Engineer: The target is a DUF2200 domain-containing protein from Candidatus Cryptobacteroides sp.: MAVNIFEMAFAKVYPCLIAKAERKGRTRDEVLLVTSWMTGYSPEQLEEMLLSDATYGQFLSGAPAMNPARLDVRGKVCGVQVETIEDPMMRDLRTLDKLVDELAKGWTIEKITGKRI

The starting nanobody, numbered sequentially along its chain, is: QVQLVESGGGSVQAGGSLRLSCAASGNIDDFLAMGWFRQGPGKEREGVASILTATRSTYYTDSVKGRFTISQDNAKNTIYLQMNSLKPEDTAMYFCAGSRSLLGYLLDPKYYEYWGRGTQVTVSS

The predicted pose of the binder on its target:
């Protein structure tokens, strides 16, 4: 079986999501904001984690306050409906990817998060 | 729409080297991950090497570690696979692949949505 992204460094994976948004004219701060909304990490905590040895799995499992509203995120990322994913860790990985994909498609933060900015 | 085109395949004797290229017709930055996959006769397609395009972090299947190197040249919109110390068991059709998302497993072909047509690599003993 292939390399497991959850065992990879957060510092090597998360910048890929930032770049995905930035290539479409969004900002790093917007990516941090949707991440904060989903996980409860502050932007400062995320920046500190980018300087650490934390794995992507530790990032997700260590979230201080996963937002229950994240479970209302619907739609496809690479042809897979996020809401159909059974493994909670894999669902969270793809949910964050979906939020960043929505930023890249030009959605407002309000639309992405509903009314909870 | 991005298309992926491989080149550089061919025949070589065991111990030899080849360099594969995968040129993207669009912007390679649209992919979060890209990789090389291979399929030998009568076998399932397997992951060989992958790269995260933003950070250039690389990953390899165990059988090629130390012999193969994946790399990326954004100016040329291309990824490469440098294959050294080739063995007959490396004989396969090699495919370039890309994904616009992080789907959990970087060497699993089911998580890649964009594929080239492949280039044949044949290693004779």
């Amino acid at each position: 079986m292939a390399v497991n992204i959850f065992e990879m460094a957060f510092a090597k994976v998360y910048p890929c999501l930032i770049a995905k948004a930035e290539r479409k004219g969004r900002t790093r701060d917007e990516v941090l904001l949707v991440t904060s909304w989903m996980t409860g990490y502050s932007p400062e905590q995320l920046e500190e984690m980018l300087l650490s040895d934390a794995t992507y799995g530790q990032f997700l499992s260590g979230a201080p306050a996963m937002n229950p509203a994240r479970l209302d995120v619907r739609g496809k990322v690479c042809g897979v409906q996020v809401e159909t994913i059974e493994d909670p860790m894999m669902r969270d990985l793809r949910t964050l990817d979906k939020l960043v994909d929505e930023l890249a498609k030009g959605w407002t933060i309000e639309k992405i998060t509903g009314k909870r900015i | 729409q991005v298309q992926l085109v491989e080149s550089g395949g061919g025949s070589v004797q065991a111990g030899g080297s080849l360099r594969l290229s995968c040129a993207a017709s669009g912007n390679i930055d649209d992919f979060l991950a890209m990789g090389w996959f291979r399929q030998g006769p009568g076998k399932e397609r397997e992951g060989v090497a992958s790269i995260l395009t933003a950070t250039r972090s690389t990953y390899y299947t165990d059988s090629v570690k130390g012999r193969f190197t994946i790399s990326q040249d954004n100016a040329k919109n291309t990824i490469y696979l440098q294959m050294n110390s080739l063995k007959p068991e490396d004989t396969a059709m090699y495919f370039c692949a890309g994904s616009r998302s992080l789907l959990g497993y970087l060497l699993d072909p089911k998580y890649y949505e964009y594929w080239g047509r492949g280039t044949q690599v044949t290693v004779s003993s």

Analyst: Every structure and outcome here is computed, and none has experimental confirmation.

Engineer: The first candidate changes the binder's leucine 107 to phenylalanine, in CDR3. Does predicted binding go down?

Analyst: No, it goes up, and this becomes the baseline. Both side chains rest against the target's Val3, but the ring may cover that hydrophobic residue more fully. The binder's Ser101 also gains contact with the target's Cys78.

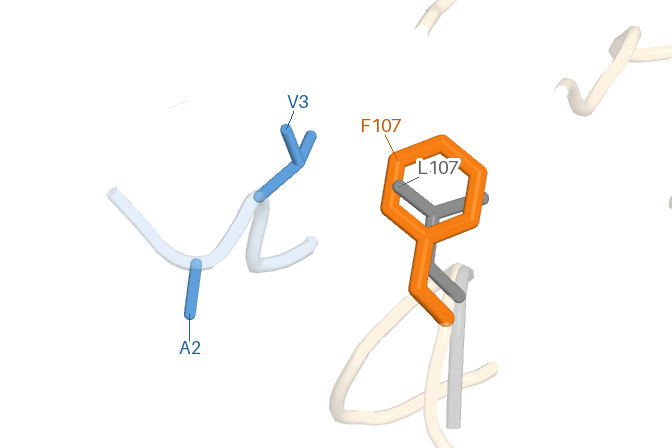
Leucine 107 to phenylalanine by the target's Ala2 and Val3, with the old side chain gray, the new one orange and target residues blue. Dashes in these pictures mark polar contacts in a single prediction; only those that persist from model to model count as bonds in the text.

Engineer: Where does alanine 54 to methionine with threonine 55 to valine, both in CDR2, land relative to the baseline?

Analyst: Far below it in the predictions, so the baseline stays. Ala54 sits against the target's Cys16, while Thr55 touches its Lys12 and Pro15 and hydrogen-bonds to the Lys12 backbone. The variant has no reliable modelled position on the target. Methionine may be too bulky and valine lacks the hydroxyl, but their effects can't be separated.

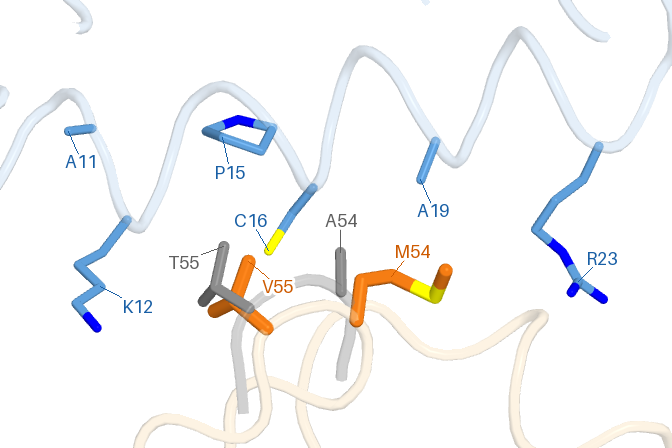
Alanine 54 to methionine and threonine 55 to valine near the target's Lys12, Pro15 and Cys16.

Engineer: Does tyrosine 105 to phenylalanine, in CDR3, improve the fit?

Analyst: No, predicted binding is about unchanged, and Tyr105 stays. Either ring lies against the target's Asn4, suggesting the hydroxyl adds little. Elsewhere, the binder's Asp30 loses a salt bridge to the target's Arg23, and Ser101 a hydrogen bond to the target's Arg94, without evident cost.

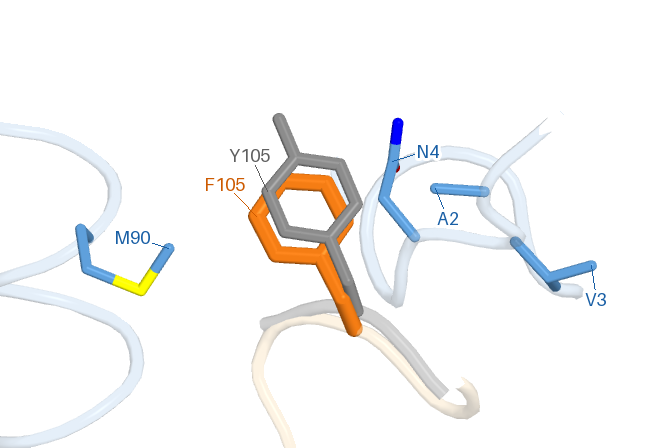
Tyrosine 105 to phenylalanine beside the target's Asn4 and Met90.

Engineer: Take leucine 32 to isoleucine in CDR1, threonine 55 to isoleucine, and glutamate 113 to aspartate in CDR3. Does binding weaken?

Analyst: Yes, the predicted drop is large, and none is kept. Ile32 retains the target's Lys20 but loses Cys16. Ile55 touches the target's Lys12 and Cys16, giving up Pro15 and the hydrogen bond. Asp113 meets the target's Cys78 as glutamate does. The binder's Leu52 also loses the target's Met8 and Val13, and Ser57 loses Lys12. CDR2 seems to loosen, though no single mutation can be blamed.

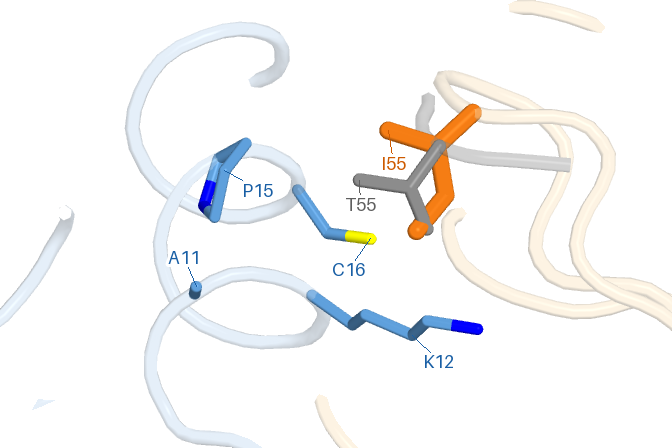
Threonine 55 to isoleucine near the target's Lys12, Pro15 and Cys16.

Engineer: How does leucine 103 to glycine, in CDR3, compare with the baseline?

Analyst: It is predicted to do better and is carried forward. The leucine only grazes the target's Ile5 and Leu93, and glycine only grazes Met90 and Arg94. The binder's Tyr105 gains the target's Met90, while Leu102 loses the target's Tyr56 and Leu93. Removing an underused side chain may let the loop settle more comfortably.

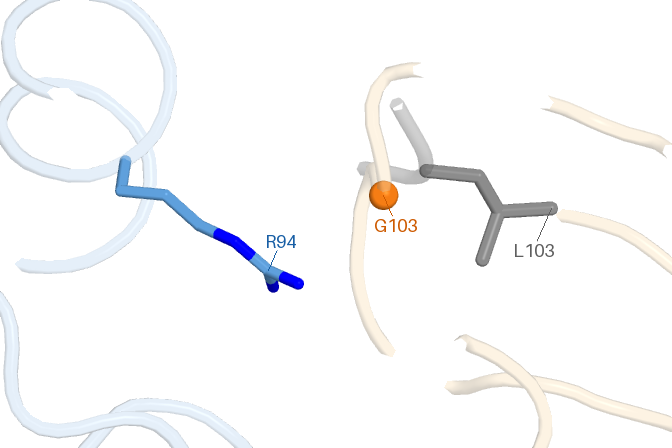
Leucine 103 to glycine near the target's Arg94.

Engineer: Do threonine 55 to glutamate, serine 101 to phenylalanine and glycine 104 to leucine together improve complementarity?

Analyst: No, modelled binding worsens, so the baseline holds. Glu55 touches the target's Lys12 and Pro15 but lacks the hydrogen bond. In CDR3, Phe101 keeps the target's Cys78 and trades the Arg94 bond for contact with Val77 and Asp101. Leu104 keeps glycine's backbone bond to the target's Ile5 and adds Phe6 and Met90. Meanwhile, the binder's Tyr105 loses Met90 and Glu113 loses Cys78. Any of the mutations could be responsible.

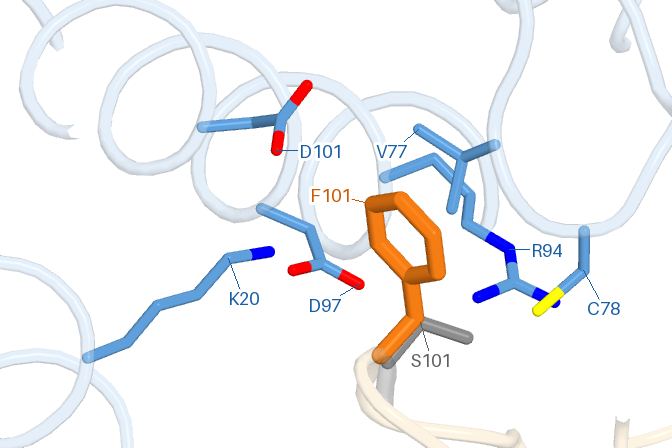
Serine 101 to phenylalanine among the target's Val77, Cys78, Arg94 and Asp101.

Engineer: With serine 101 to lysine alone, does binding fall?

Analyst: Yes, it is predicted to fall, and serine stays. Lysine still touches the target's Cys78, but lies against Arg94 without serine's hydrogen bond. Putting two positive charges together is a plausible cost.

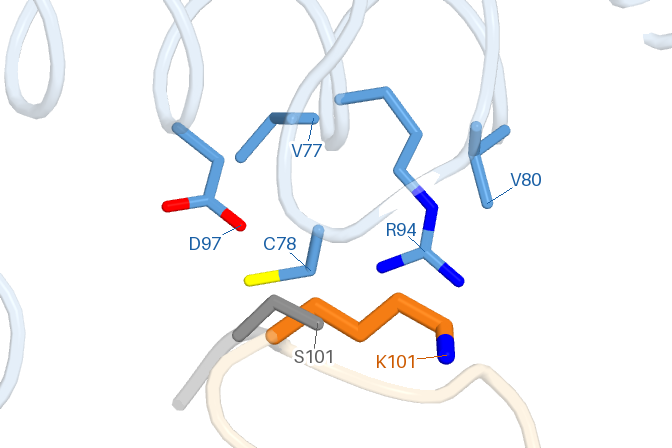
Serine 101 to lysine beside the target's Cys78 and Arg94.

Engineer: Where does tyrosine 59 to tryptophan, in CDR2, land?

Analyst: Below the baseline in predicted binding, so it is dropped. Tyrosine rests on the target's Met8. Tryptophan reaches Val3 as well, but the binder's Ser57 loses the target's Lys12. The larger ring may nudge its neighbours out of place.

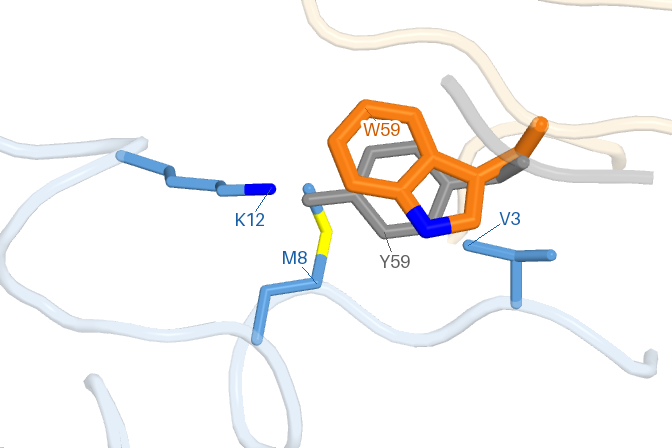
Tyrosine 59 to tryptophan by the target's Val3, Met8 and Lys12.

Engineer: Does serine 101 to tyrosine give a better fit?

Analyst: No, computed binding is about the same, and the baseline stands. Tyrosine exchanges the target's Cys78 and Arg94 for Val77, Asp97 and Asp101. The binder's Leu102 gains packing against the target's Tyr56 and Asp97, while Ser57 loses Lys12. There seems to be room for a ring, with gains and losses cancelling.

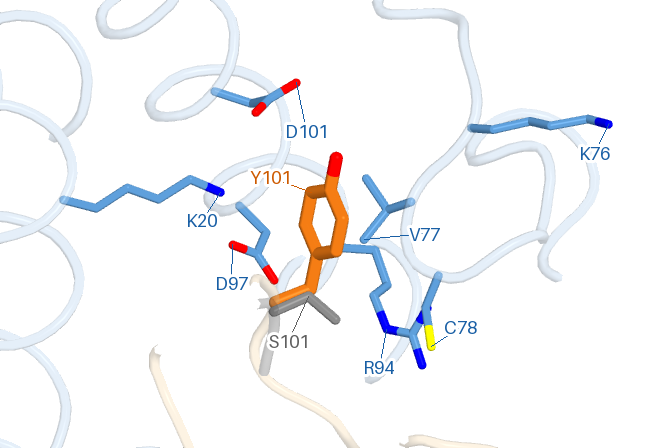
Serine 101 to tyrosine among the target's Val77, Asp97 and Asp101.

Engineer: Does phenylalanine 107 to tyrosine reduce binding?

Analyst: Yes, in the predictions, so Phe107 remains. Tyrosine keeps the target's Val3 and adds Ala2, and the binder's Leu102 gains the target's Tyr56. Those contacts don't explain the decline, though a polar hydroxyl may suit this nonpolar spot poorly.

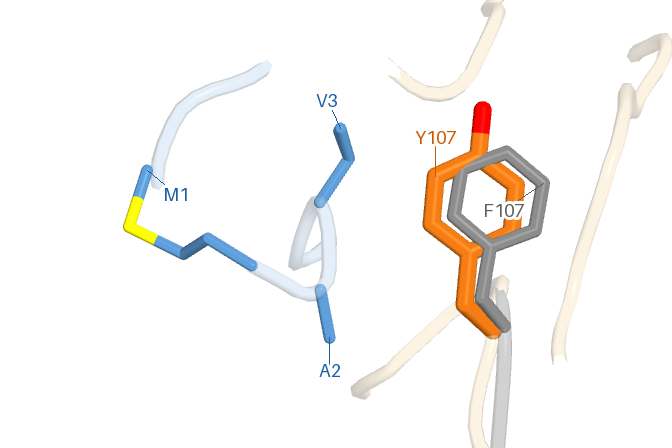
Phenylalanine 107 to tyrosine beside the target's Met1, Ala2 and Val3.

Engineer: Where does aspartate 29 to glutamine, in CDR1, fall against the baseline?

Analyst: On par in predicted binding, and it isn't adopted. Glutamine still leans on the target's Arg23 but lacks the backbone hydrogen bond seen with aspartate. Neither that bond nor the negative charge appears essential.

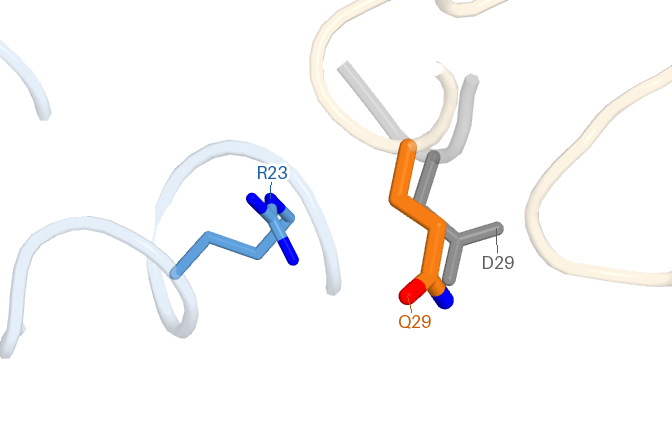
Aspartate 29 to glutamine next to the target's Arg23.

Engineer: Does aspartate 29 to glutamate with aspartate 30 to tyrosine improve the interface?

Analyst: No, modelled binding holds roughly level, and neither is kept. Glu29 preserves the packing and backbone bond with the target's Arg23 and adds a salt bridge. Asp30 only brushes that arginine, and Tyr30 finds no consistent partner. The new charge pair brings no net gain in this combination.

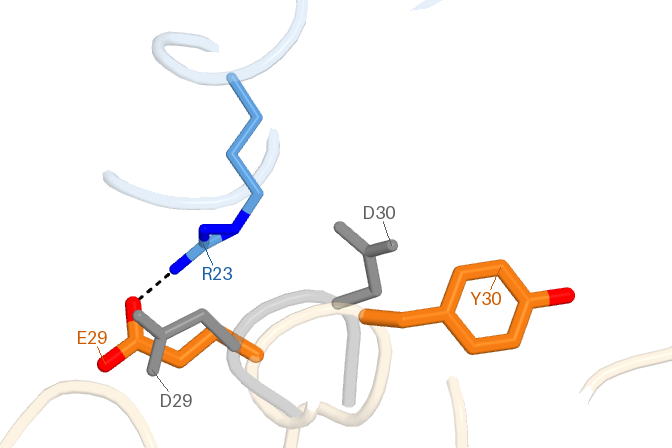
Aspartate 29 to glutamate and aspartate 30 to tyrosine near the target's Arg23.

Engineer: After leucine 102 to aspartate, in CDR3, does binding go down?

Analyst: Yes, predicted binding falls sharply, and the mutation is discarded. Leu102 nestles against the target's Ile5, Val13 and Leu17, with a backbone hydrogen bond to Asp97. With aspartate, no dependable bound arrangement emerges. Burying a negative charge in a hydrophobic patch beside another acid is probably very costly.

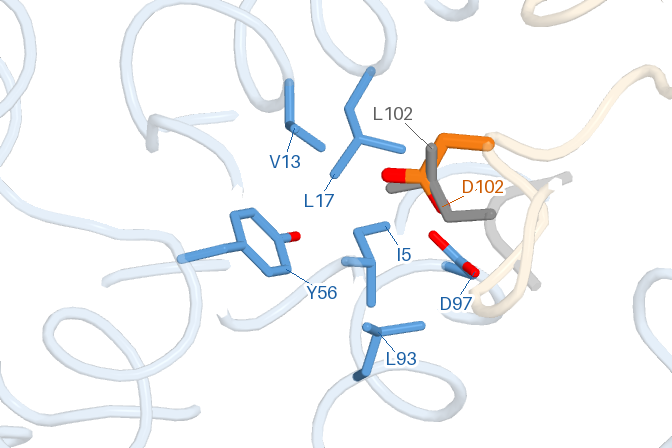
Leucine 102 to aspartate among the target's Ile5, Val13, Leu17 and Asp97.

Engineer: How does aspartate 30 to isoleucine with leucine 102 to isoleucine compare?

Analyst: It is predicted to be about even, so the baseline is unchanged. Position 30 skims the target's Arg23 either way. Ile102 keeps the target's Ile5 and gains Cys16, but loses Val13, Leu17 and the Asp97 bond, and the binder's Tyr105 loses the target's Met90. Hydrophobic character at 102 seems to matter more than exact shape.

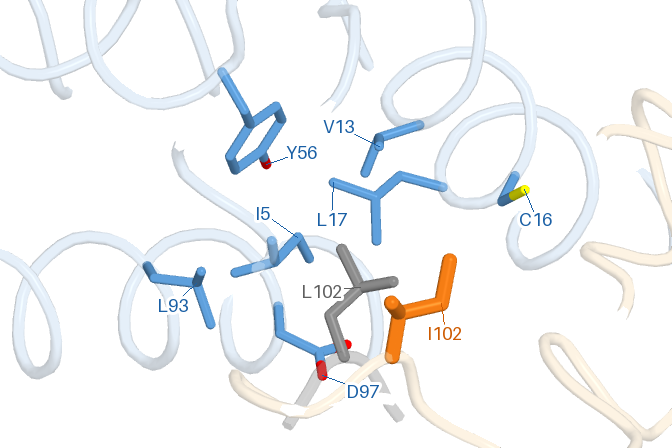
Leucine 102 to isoleucine near the target's Ile5, Val13, Cys16 and Leu17.

Engineer: Do alanine 33 to valine in CDR1 and tyrosine 111 to asparagine in CDR3 improve complementarity?

Analyst: Yes, predicted binding improves, and both enter the baseline. Tyr111 lies against the target's Arg94, whereas asparagine hydrogen-bonds to it, although the binder's Tyr105 loses the target's Met90. Neither residue at 33 holds a contact with the target. The new bond is a plausible reason, but valine could help indirectly by supporting the loops.

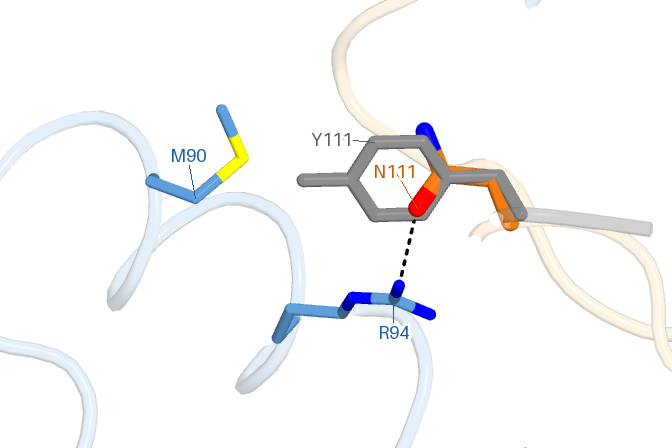
Tyrosine 111 to asparagine beside the target's Met90 and Arg94.

Engineer: With aspartate 29 to glutamate, plus arginine 100 to glutamate and serine 101 to tyrosine in CDR3, does binding decline?

Analyst: No, it is predicted to rise, and all are kept. Glu29 retains the salt bridge that Asp29 makes with the target's Arg23 in this baseline, and adds a backbone bond. Position 100 keeps its backbone bond to the target's Lys20, where a negative charge may be more welcome. Tyr101 gives up the bond to the target's Arg94, touches its Val77, Cys78, Asp97 and Asp101, and hydrogen-bonds to that Asp101.

The binder's Gly103 gains backbone bonds to the target's Arg94 and Asp97, and Leu102 gains packing on Asp97. In exchange, the binder's Leu52, Ser57 and Glu113 lose the target's Met8, Lys12 and Cys78, respectively. Glu29 and Tyr101 bring no gain in earlier candidates, so the benefit may come from Glu100, the combination or the changed baseline.

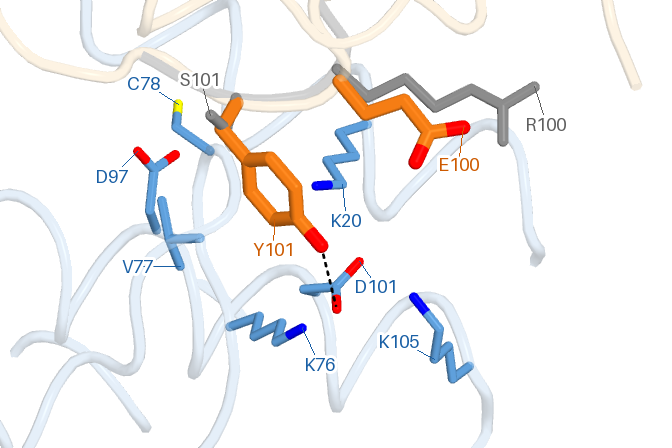
Arginine 100 to glutamate and serine 101 to tyrosine near the target's Lys20, Val77, Cys78, Asp97 and Asp101.

Engineer: Which design is best overall?

Analyst: That last candidate, with a confidently modelled interface and far better predicted binding than the start. It carries Glu29, Val33, Glu100, Tyr101, Gly103, Phe107 and Asn111: QVQLVESGGGSVQAGGSLRLSCAASGNIEDFLVMGWFRQGPGKEREGVASILTATRSTYYTDSVKGRFTISQDNAKNTIYLQMNSLKPEDTAMYFCAGSEYLGGYLFDPKNYEYWGRGTQVTVSS

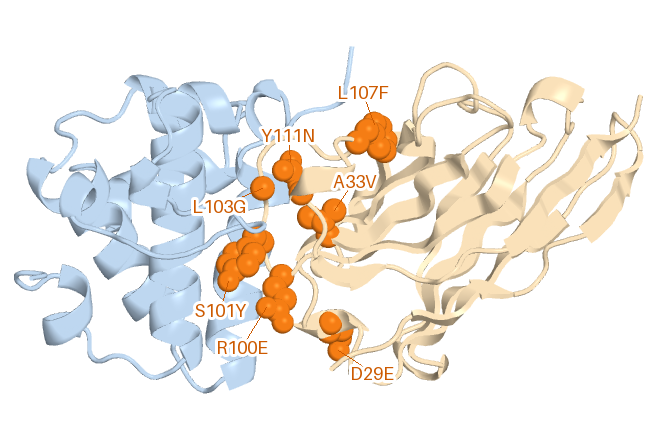
The whole final complex, with the target pale blue, the binder pale orange and side chains that differ from the start as orange spheres.

Engineer: What does this target want from a binder?

Analyst: The predictions favor a hydrophobic CDR3 anchor at 102, against the target's Ile5, Val13 and Leu17, followed by glycine at 103. The binder's Gly104 and Leu106 pair their backbones with the target's Ile5 and Val3, with a ring at 105 on the target's Asn4 and phenylalanine at 107 on its Val3.

Along the target's helix from Lys12 to Lys20, they favor keeping the binder's Leu32, Leu52, small Ala54 and hydrogen-bonding Thr55. Every candidate replacing Thr55 does worse, though always with other mutations. In combination, they also favor the binder's Glu29 and Glu100 by the target's Arg23 and Lys20, Tyr101 by its Asp101, and Asn111 by its Arg94. Binder positions 29 and 30 appear tolerant.

They disfavor aspartate at 102, lysine at 101, tryptophan at 59 and tyrosine at 107, and reaching more target residues is not in itself enough to improve predicted binding.